Nanobody design against a gene transfer agent family protein

The target is a gene transfer agent family protein from Oceaniovalibus sp. ACAM 378: MANALKGEVAVTVAGKVWILLMDFNAMCAFEEETKLKVTEFMDQMENGGDLSAIHIRAFIWCMLLERQPDATKKDAGRVLSEDPDALTRALGAAFPDAEADTEEAPGEAKAAQG

The starting binder is a nanobody, numbered sequentially along its chain: QVKLEESGGGSVQTGGSLRLTCAASGRVFILDAIGWFRQAPGKEREFVSGISRLTGKTGYADSVKGRFTISRDNAKNTVDLQMNSLKPEDTAIYYCAAKGVLRRGRSAEGYAYWGQGTQVTVSS

In silico complex, binder last:
Amino acid sequence: MANALKGEVAVTVAGKVWILLMDFNAMCAFEEETKLKVTEFMDQMENGGDLSAIHIRAFIWCMLLERQPDATKKDAGRVLSEDPDALTRALGAAFPDAEADTEEAPGEAKAAQG
Amino acid sequence: QVKLEESGGGSVQTGGSLRLTCAASGRVFILDAIGWFRQAPGKEREFVSGISRLTGKTGYADSVKGRFTISRDNAKNTVDLQMNSLKPEDTAIYYCAAKGVLRRGRSAEGYAYWGQGTQVTVSS
């Protein structure tokens, strides 16, 4: 079961639940696997850069490792195929202050809980 | 890459209606907000409306609240802007724009992906 308070996101593939977590360890695993700086990869994703399918799959794979340490890159590919939005949900869960432009909040007292 | 294509622009009389559609293609799963900006001649682009692909939450500029409705169809990867009770001051080029979850605010600078724009003209 995913713990949303920790930023975990669940995806079901063929009856099995996979838990994604974008945390510092996932970022380190991505850098070890790809030899890319994770901050540059995320910046390219947000600014319209040309992203490699291999690196996108690696990003998902690294998010699986905390709860599924035996997850394979093929597992990551299946998760992405089944629920492509899972990547963006996991990023949103890790960086929760990013929603303001779709809702106008009077007083601006919304809890920008990071 | 992500590609955005607008359709549905045109000319109407004051009080008329138009429906704009933005079709997103490519790696759409990296996007959160898709919305509309508009630019009248000699003016800066301004936010009109936006919707989250992930949550369905919507936002509207004060000048269009109650007259415009934004909606999404995630199966088709489209976002529609229904524009009712149109006024001459709504005349502009309307741009579909999109951004991921890490950018905040309604500023055009936060949007990384843009369509080519579609003209909306509202005559007296």

All structures and binding outcomes here are computer predictions, and none is a measurement.

1. Under L102H, in the binder's CDR3, predicted affinity for the target goes down. In the starting design, L102 lies against target E46 and F95, and its backbone hydrogen-bonds to E46. The mutant cannot be placed with confidence, so its contacts are unknown. A polar histidine probably suits the face of F95 less well than leucine does. The starting design remains the running best.

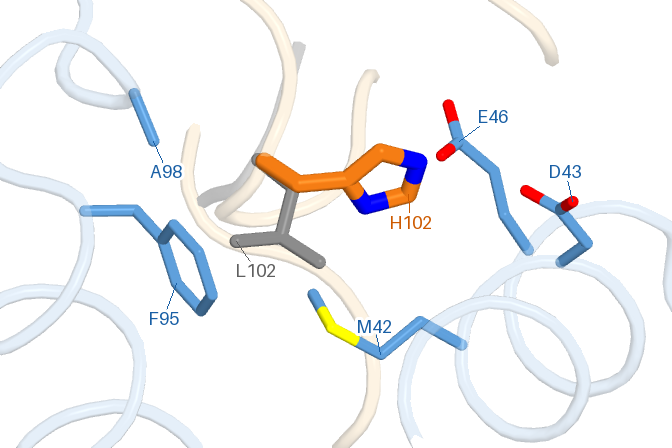
L102H near target M42, E46 and F95, with the old side chain gray, the new one orange and the target's residues blue. These views use one predicted model apiece and draw its polar contacts as dashes; the text counts only contacts that most of the models share.

2. If R27K is applied to the binder's CDR1, binding is predicted to go down. R27 hydrogen-bonds to the backbone of target L51 and rests against L51 and I56, whereas the mutant has no reliable pose. Lysine keeps the positive charge, so charge alone seems insufficient: arginine's reach and flat, hydrogen-bonding tip may matter. R27 stays.

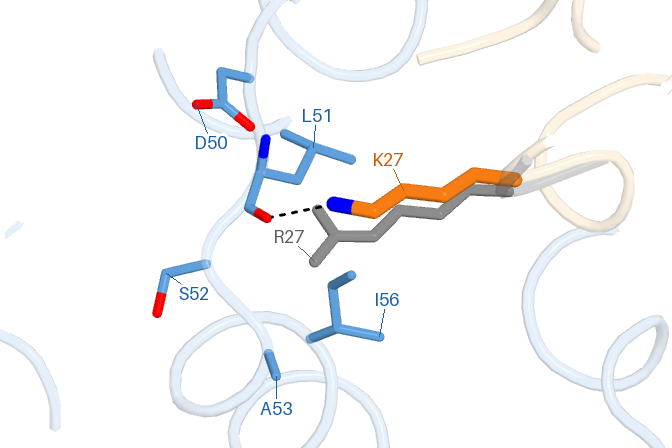
R27K beside target L51, S52, A53 and I56.

3. With V101E and R104S together in CDR3, the mutant's modelled grip on the target is far looser than before. Binder V101 sits on target T88, L91 and G92, while R104 forms a salt bridge with D97 and hydrogen-bonds to its backbone. No trustworthy pose emerges. Placing a carboxylate on a largely nonpolar patch and removing a salt bridge could each be costly, and this mutant cannot separate them. Both edits are dropped.

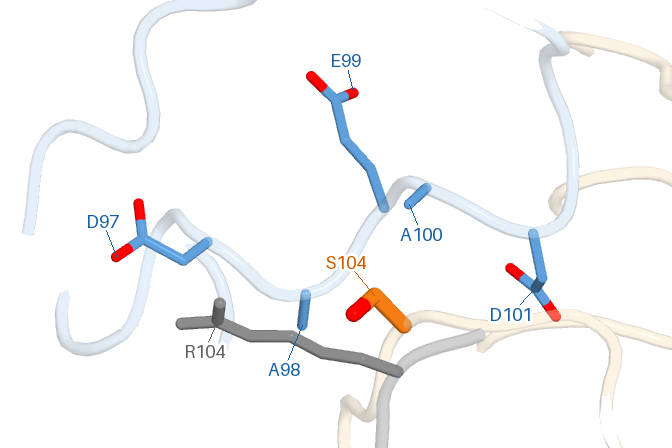
R104S, laid onto the earlier design's pose, near target D97, A98 and D101.

4. After I30L, in CDR1, the binder is predicted to hold on to the target more tightly than the running best does. I30 touches target M45, and L30 reaches L51 as well. Leucine branches farther from the backbone, which plausibly fits this hydrophobic spot better. Elsewhere, binder F29 picks up target L87 and the R103 backbone bonds to E46, while R104 and Y113 lose hydrogen bonds to the backbones of target D97 and M45, respectively. This mutant becomes the running best.

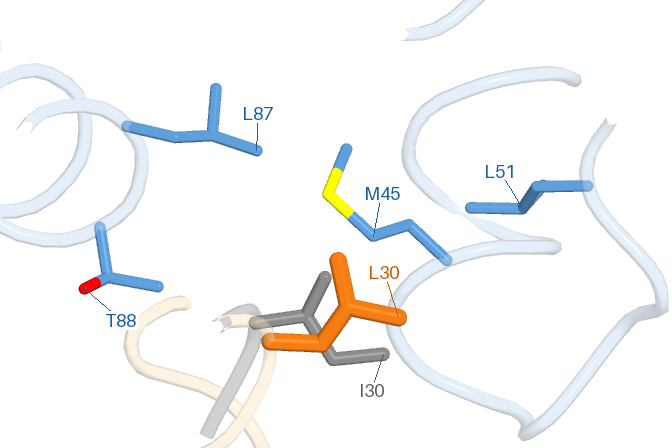
I30L among target M45, L51, L87 and T88.

5. Under L31V in CDR1 and S52G in CDR2, predicted affinity holds steady. Binder position 31 only grazes target T88, and position 52 only grazes T102, both before and after. Small rearrangements occur elsewhere: binder V101, for example, gains a backbone hydrogen bond to target E46 but leaves G92. A flat result for a pair can mean either neutral edits or opposing ones. The running best is unchanged.

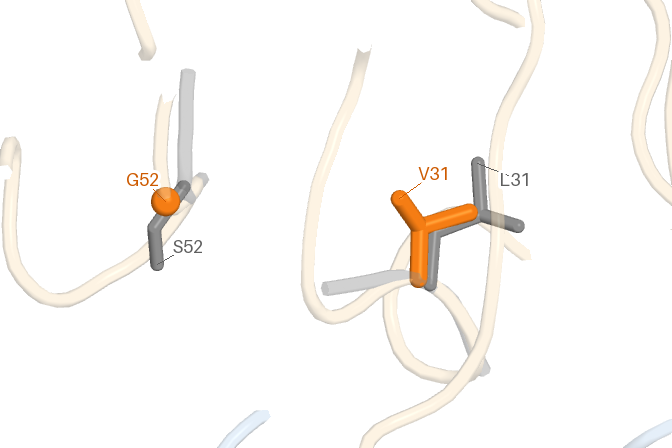
S52G and L31V, with no target residue close enough to be drawn.

6. If L31V is applied alone, binding is expected to go up. Binder L31 brushes target T88, and V31 makes no lasting contact, so the contacts do not explain the gain. The smaller side chain may help CDR1 settle. Comparison with the previous mutant suggests that S52G cancels the benefit. L31V joins I30L in the running best.

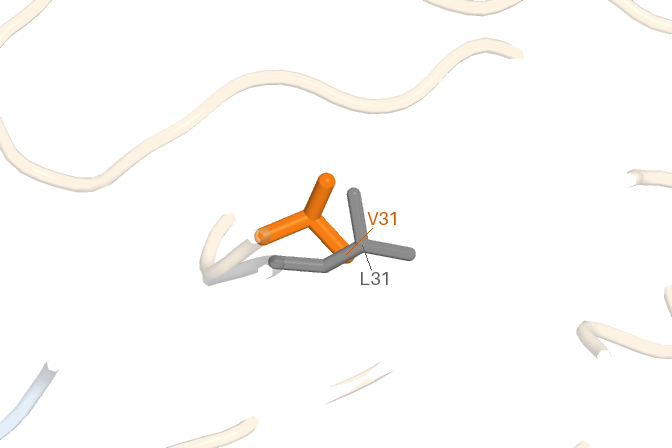
L31V, with no target residue near enough to show.

7. The K57A mutant's computed grip is no tighter or looser than before. In the running best, this CDR2 lysine only skims target E103. Alanine instead rests on T102, and the backbone of binder G105 loses its hydrogen bond to target D101. The lysine's charge appears to contribute little, even beside an acidic stretch. The edit is not kept.

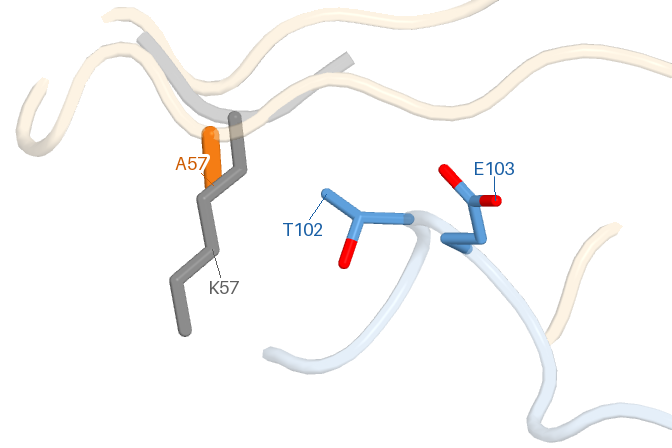
K57A next to target T102 and E103.

8. After K57G, the modelled binder holds on about as tightly as the running best does. The pose shifts, a faint contact with target E103 gives way to one with P106, and binder G105 again loses its bond to D101. Since alanine and glycine are both tolerated, position 57 seems to bear little load. K57 remains.

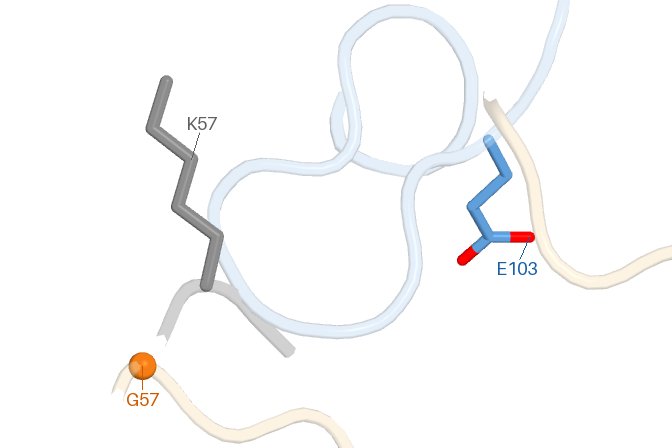
K57G near target E103.

9. Under S52R, in CDR2, predicted affinity is essentially unchanged. S52 has no persistent partner, whereas arginine reaches target T102. Binder Q1 also meets target G49, and R104 forms a salt bridge with D97. Added contacts need not add affinity, perhaps because ordering a long side chain against a flexible segment costs as much as it returns. The edit is left behind.

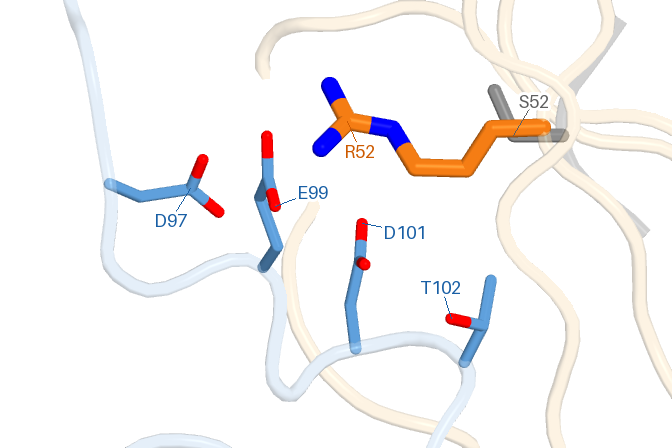
S52R near target D97, E99, D101 and T102.

10. If L54F is applied to CDR2, binding is predicted to fall sharply. Binder L54 nestles against D85, T88 and R89 on a target helix. Phenylalanine keeps D85 and T88 but loses R89, the pose shifts, and binder G105 lets go of target D101. The rigid ring is probably the wrong shape for a site that leucine fits, so hydrophobicity alone is not enough. L54 stays.

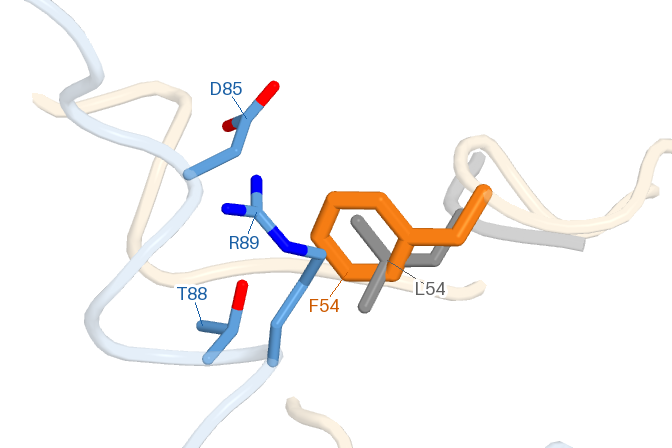
L54F against target D85, T88 and R89.

11. With V101L and Y113D, both in CDR3, the mutant's predicted grip is much looser than before. Binder V101 covers target T88, L91 and G92, and Y113 lies on G48. The mutant's placement is too uncertain to read. Leucine may crowd valine's site, or aspartate may fail to replace the ring's flat surface. Both substitutions at 101 come with a second edit, so neither proves that valine is required. The pair is discarded.

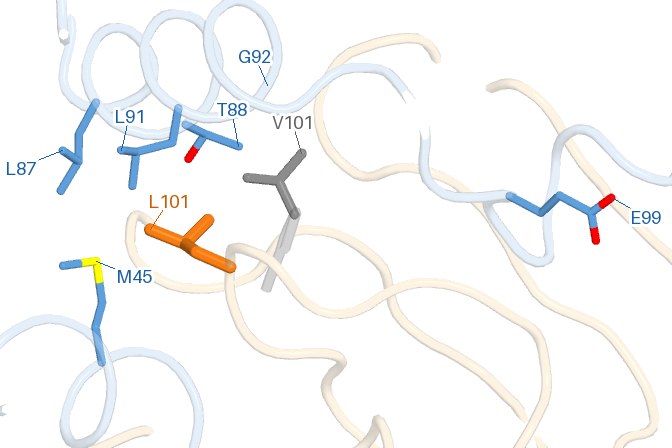
V101L near target M45, T88, L91 and G92.

12. After A112L, in CDR3, the binder is expected to hold on more loosely than the running best does. Alanine and leucine both touch target N47, but in the mutant binder Y113 loses target G48 and L102 loses M42. The extra bulk seems to push neighbouring residues off the target without finding a new partner. A112 is retained.

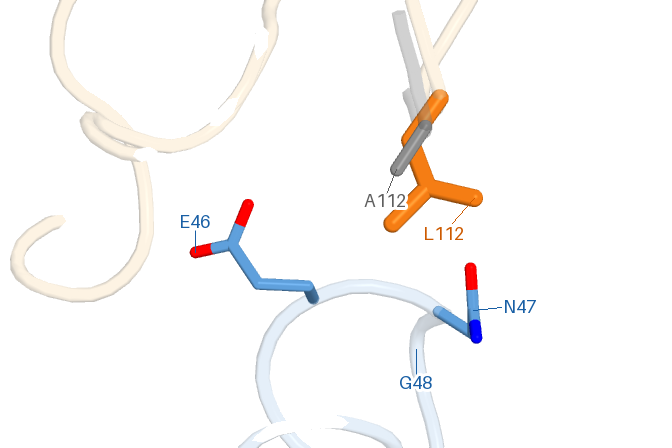
A112L beside target E46, N47 and G48.

13. Under R27D and L30E, both in CDR1, predicted affinity drops steeply. Binder R27 bonds to the backbone of target L51 and leans on I56, while L30 contacts M45 and L51. No dependable pose is found for the mutant. Aspartate cannot donate arginine's hydrogen bond, and glutamate would put a charge among hydrophobic side chains. Either could account for the loss, and neither edit is kept.

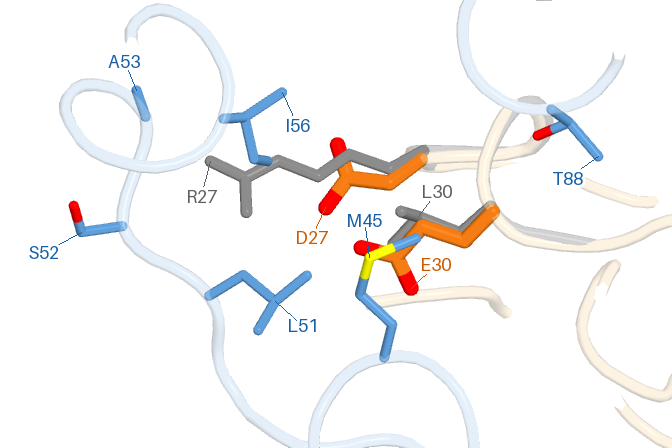
R27D and L30E, laid onto the earlier design's pose, near target M45, L51 and I56.

14. If G59L in CDR2 and R106E in CDR3 are applied together, binding is predicted to rise. Position 59 has no stable target contact either way, and binder R106 touches target E104 whereas E106 has no regular partner. The pose shifts: binder R104 gains a salt bridge with D97, while L102 leaves M42 and G105 loses its bond to D101. That salt bridge also appears with S52R, without benefit, so the contacts offer no clear explanation. Neither edit can be credited alone, and both enter the running best.

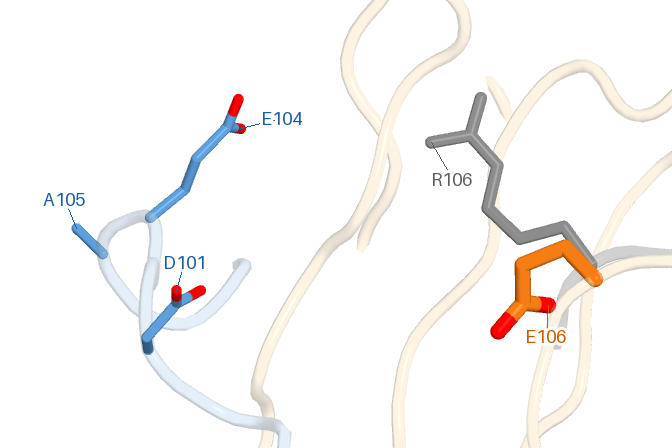
R106E near target D101, E104 and A105.

15. The F29L mutant's modelled grip is far looser than before. In CDR1, F29 fits against target I56, L80 and P84, and its backbone hydrogen-bonds to T88. With leucine, the binder has no well-defined pose. The smaller side chain probably cannot span this hydrophobic pocket as the ring does, which would make F29 an anchor. It stays.

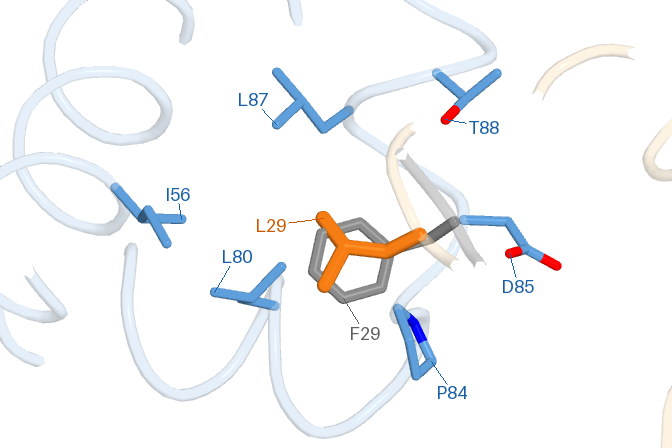
F29L among target I56, L80, P84 and T88.

16. After G110K, in CDR3, the binder is predicted to hold on about as tightly as the running best does. The pose shifts, but neither glycine nor lysine keeps a contact with the target. The added charge apparently finds no partner, and the edit is not carried forward.

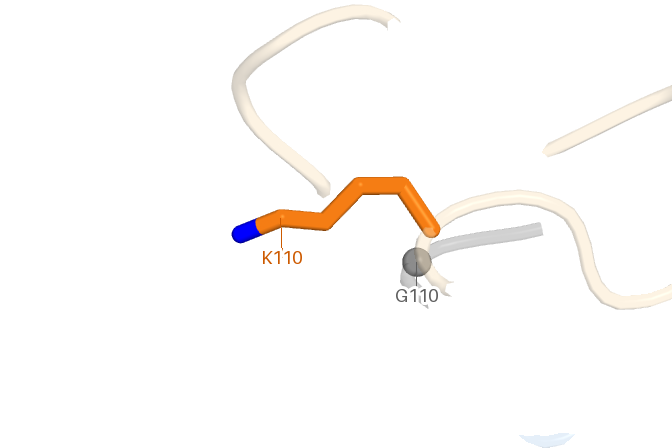
G110K, with no target residue close enough to appear.

17. Under D32G, in CDR1, computed affinity goes down by a large margin. Binder D32 touches target T88 only lightly, and glycine loses even that. The pose shifts, with binder F29 gaining target L87 and R103 no longer resting on E46. These changes hardly explain so large a loss. The aspartate may support the loop's shape, which flexible glycine would loosen. D32 is retained.

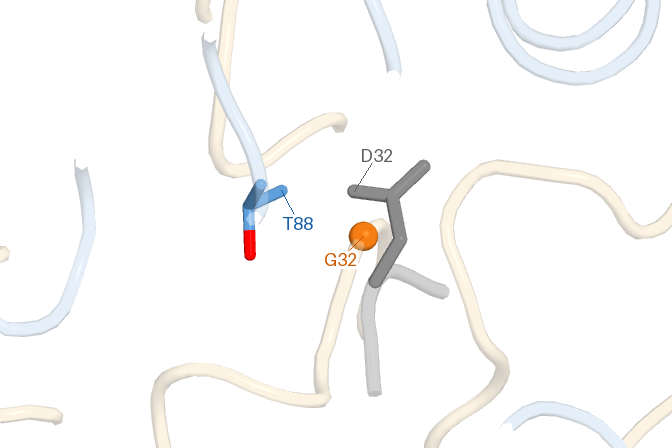
D32G near target T88.

The best design overall is mutant 14, which carries I30L, L31V, G59L and R106E. It is predicted to bind far better than the start, with moderate confidence in the modelled interface.

Its sequence is: QVKLEESGGGSVQTGGSLRLTCAASGRVFLVDAIGWFRQAPGKEREFVSGISRLTGKTLYADSVKGRFTISRDNAKNTVDLQMNSLKPEDTAIYYCAAKGVLRRGESAEGYAYWGQGTQVTVSS

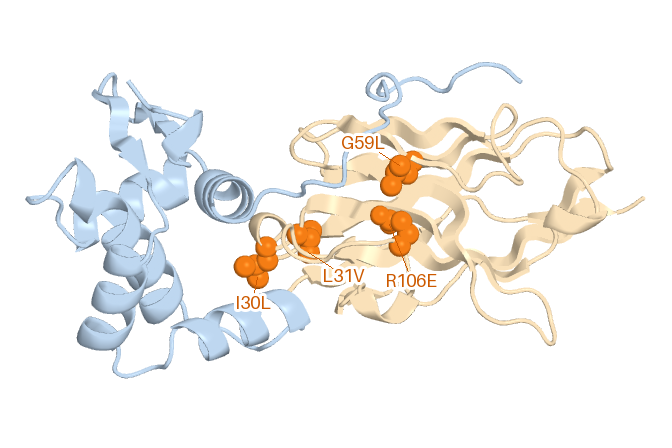
The final complex, with the target pale blue, the binder pale orange and the side chains that differ from the start as orange spheres.

The predictions favor a binder that fits closely onto the target's hydrophobic helical surface. In CDR1, that means an aromatic ring at 29 for target I56, L80 and P84, leucine at 30 for M45 and L51, and arginine at 27 for the L51 backbone. In CDR2, leucine at 54 suits target D85, T88 and R89. In CDR3, leucine at 102 covers target E46, L91 and F95, and a small residue at 112 suits N47.

The final model also places binder V101 on target T88, L91 and G92, and Y113 on G48. Its polar links run from binder R53 to target D85, R103 to E46 and N47, and R104 to D97 and the F95 backbone. None of these binder residues is tested alone, so the case for them is less firm.

Away from the main contacts, the predictions favor valine at 31, aspartate at 32, and L59 with E106 as a pair. They show no gain from arginine at 52, lysine at 110 or a shorter side chain at 57. They argue against extra bulk at 54 or 112, a smaller side chain at 29, lysine at 27, histidine at 102, glycine at 32 and, less directly, acidic residues facing the target's hydrophobic patches.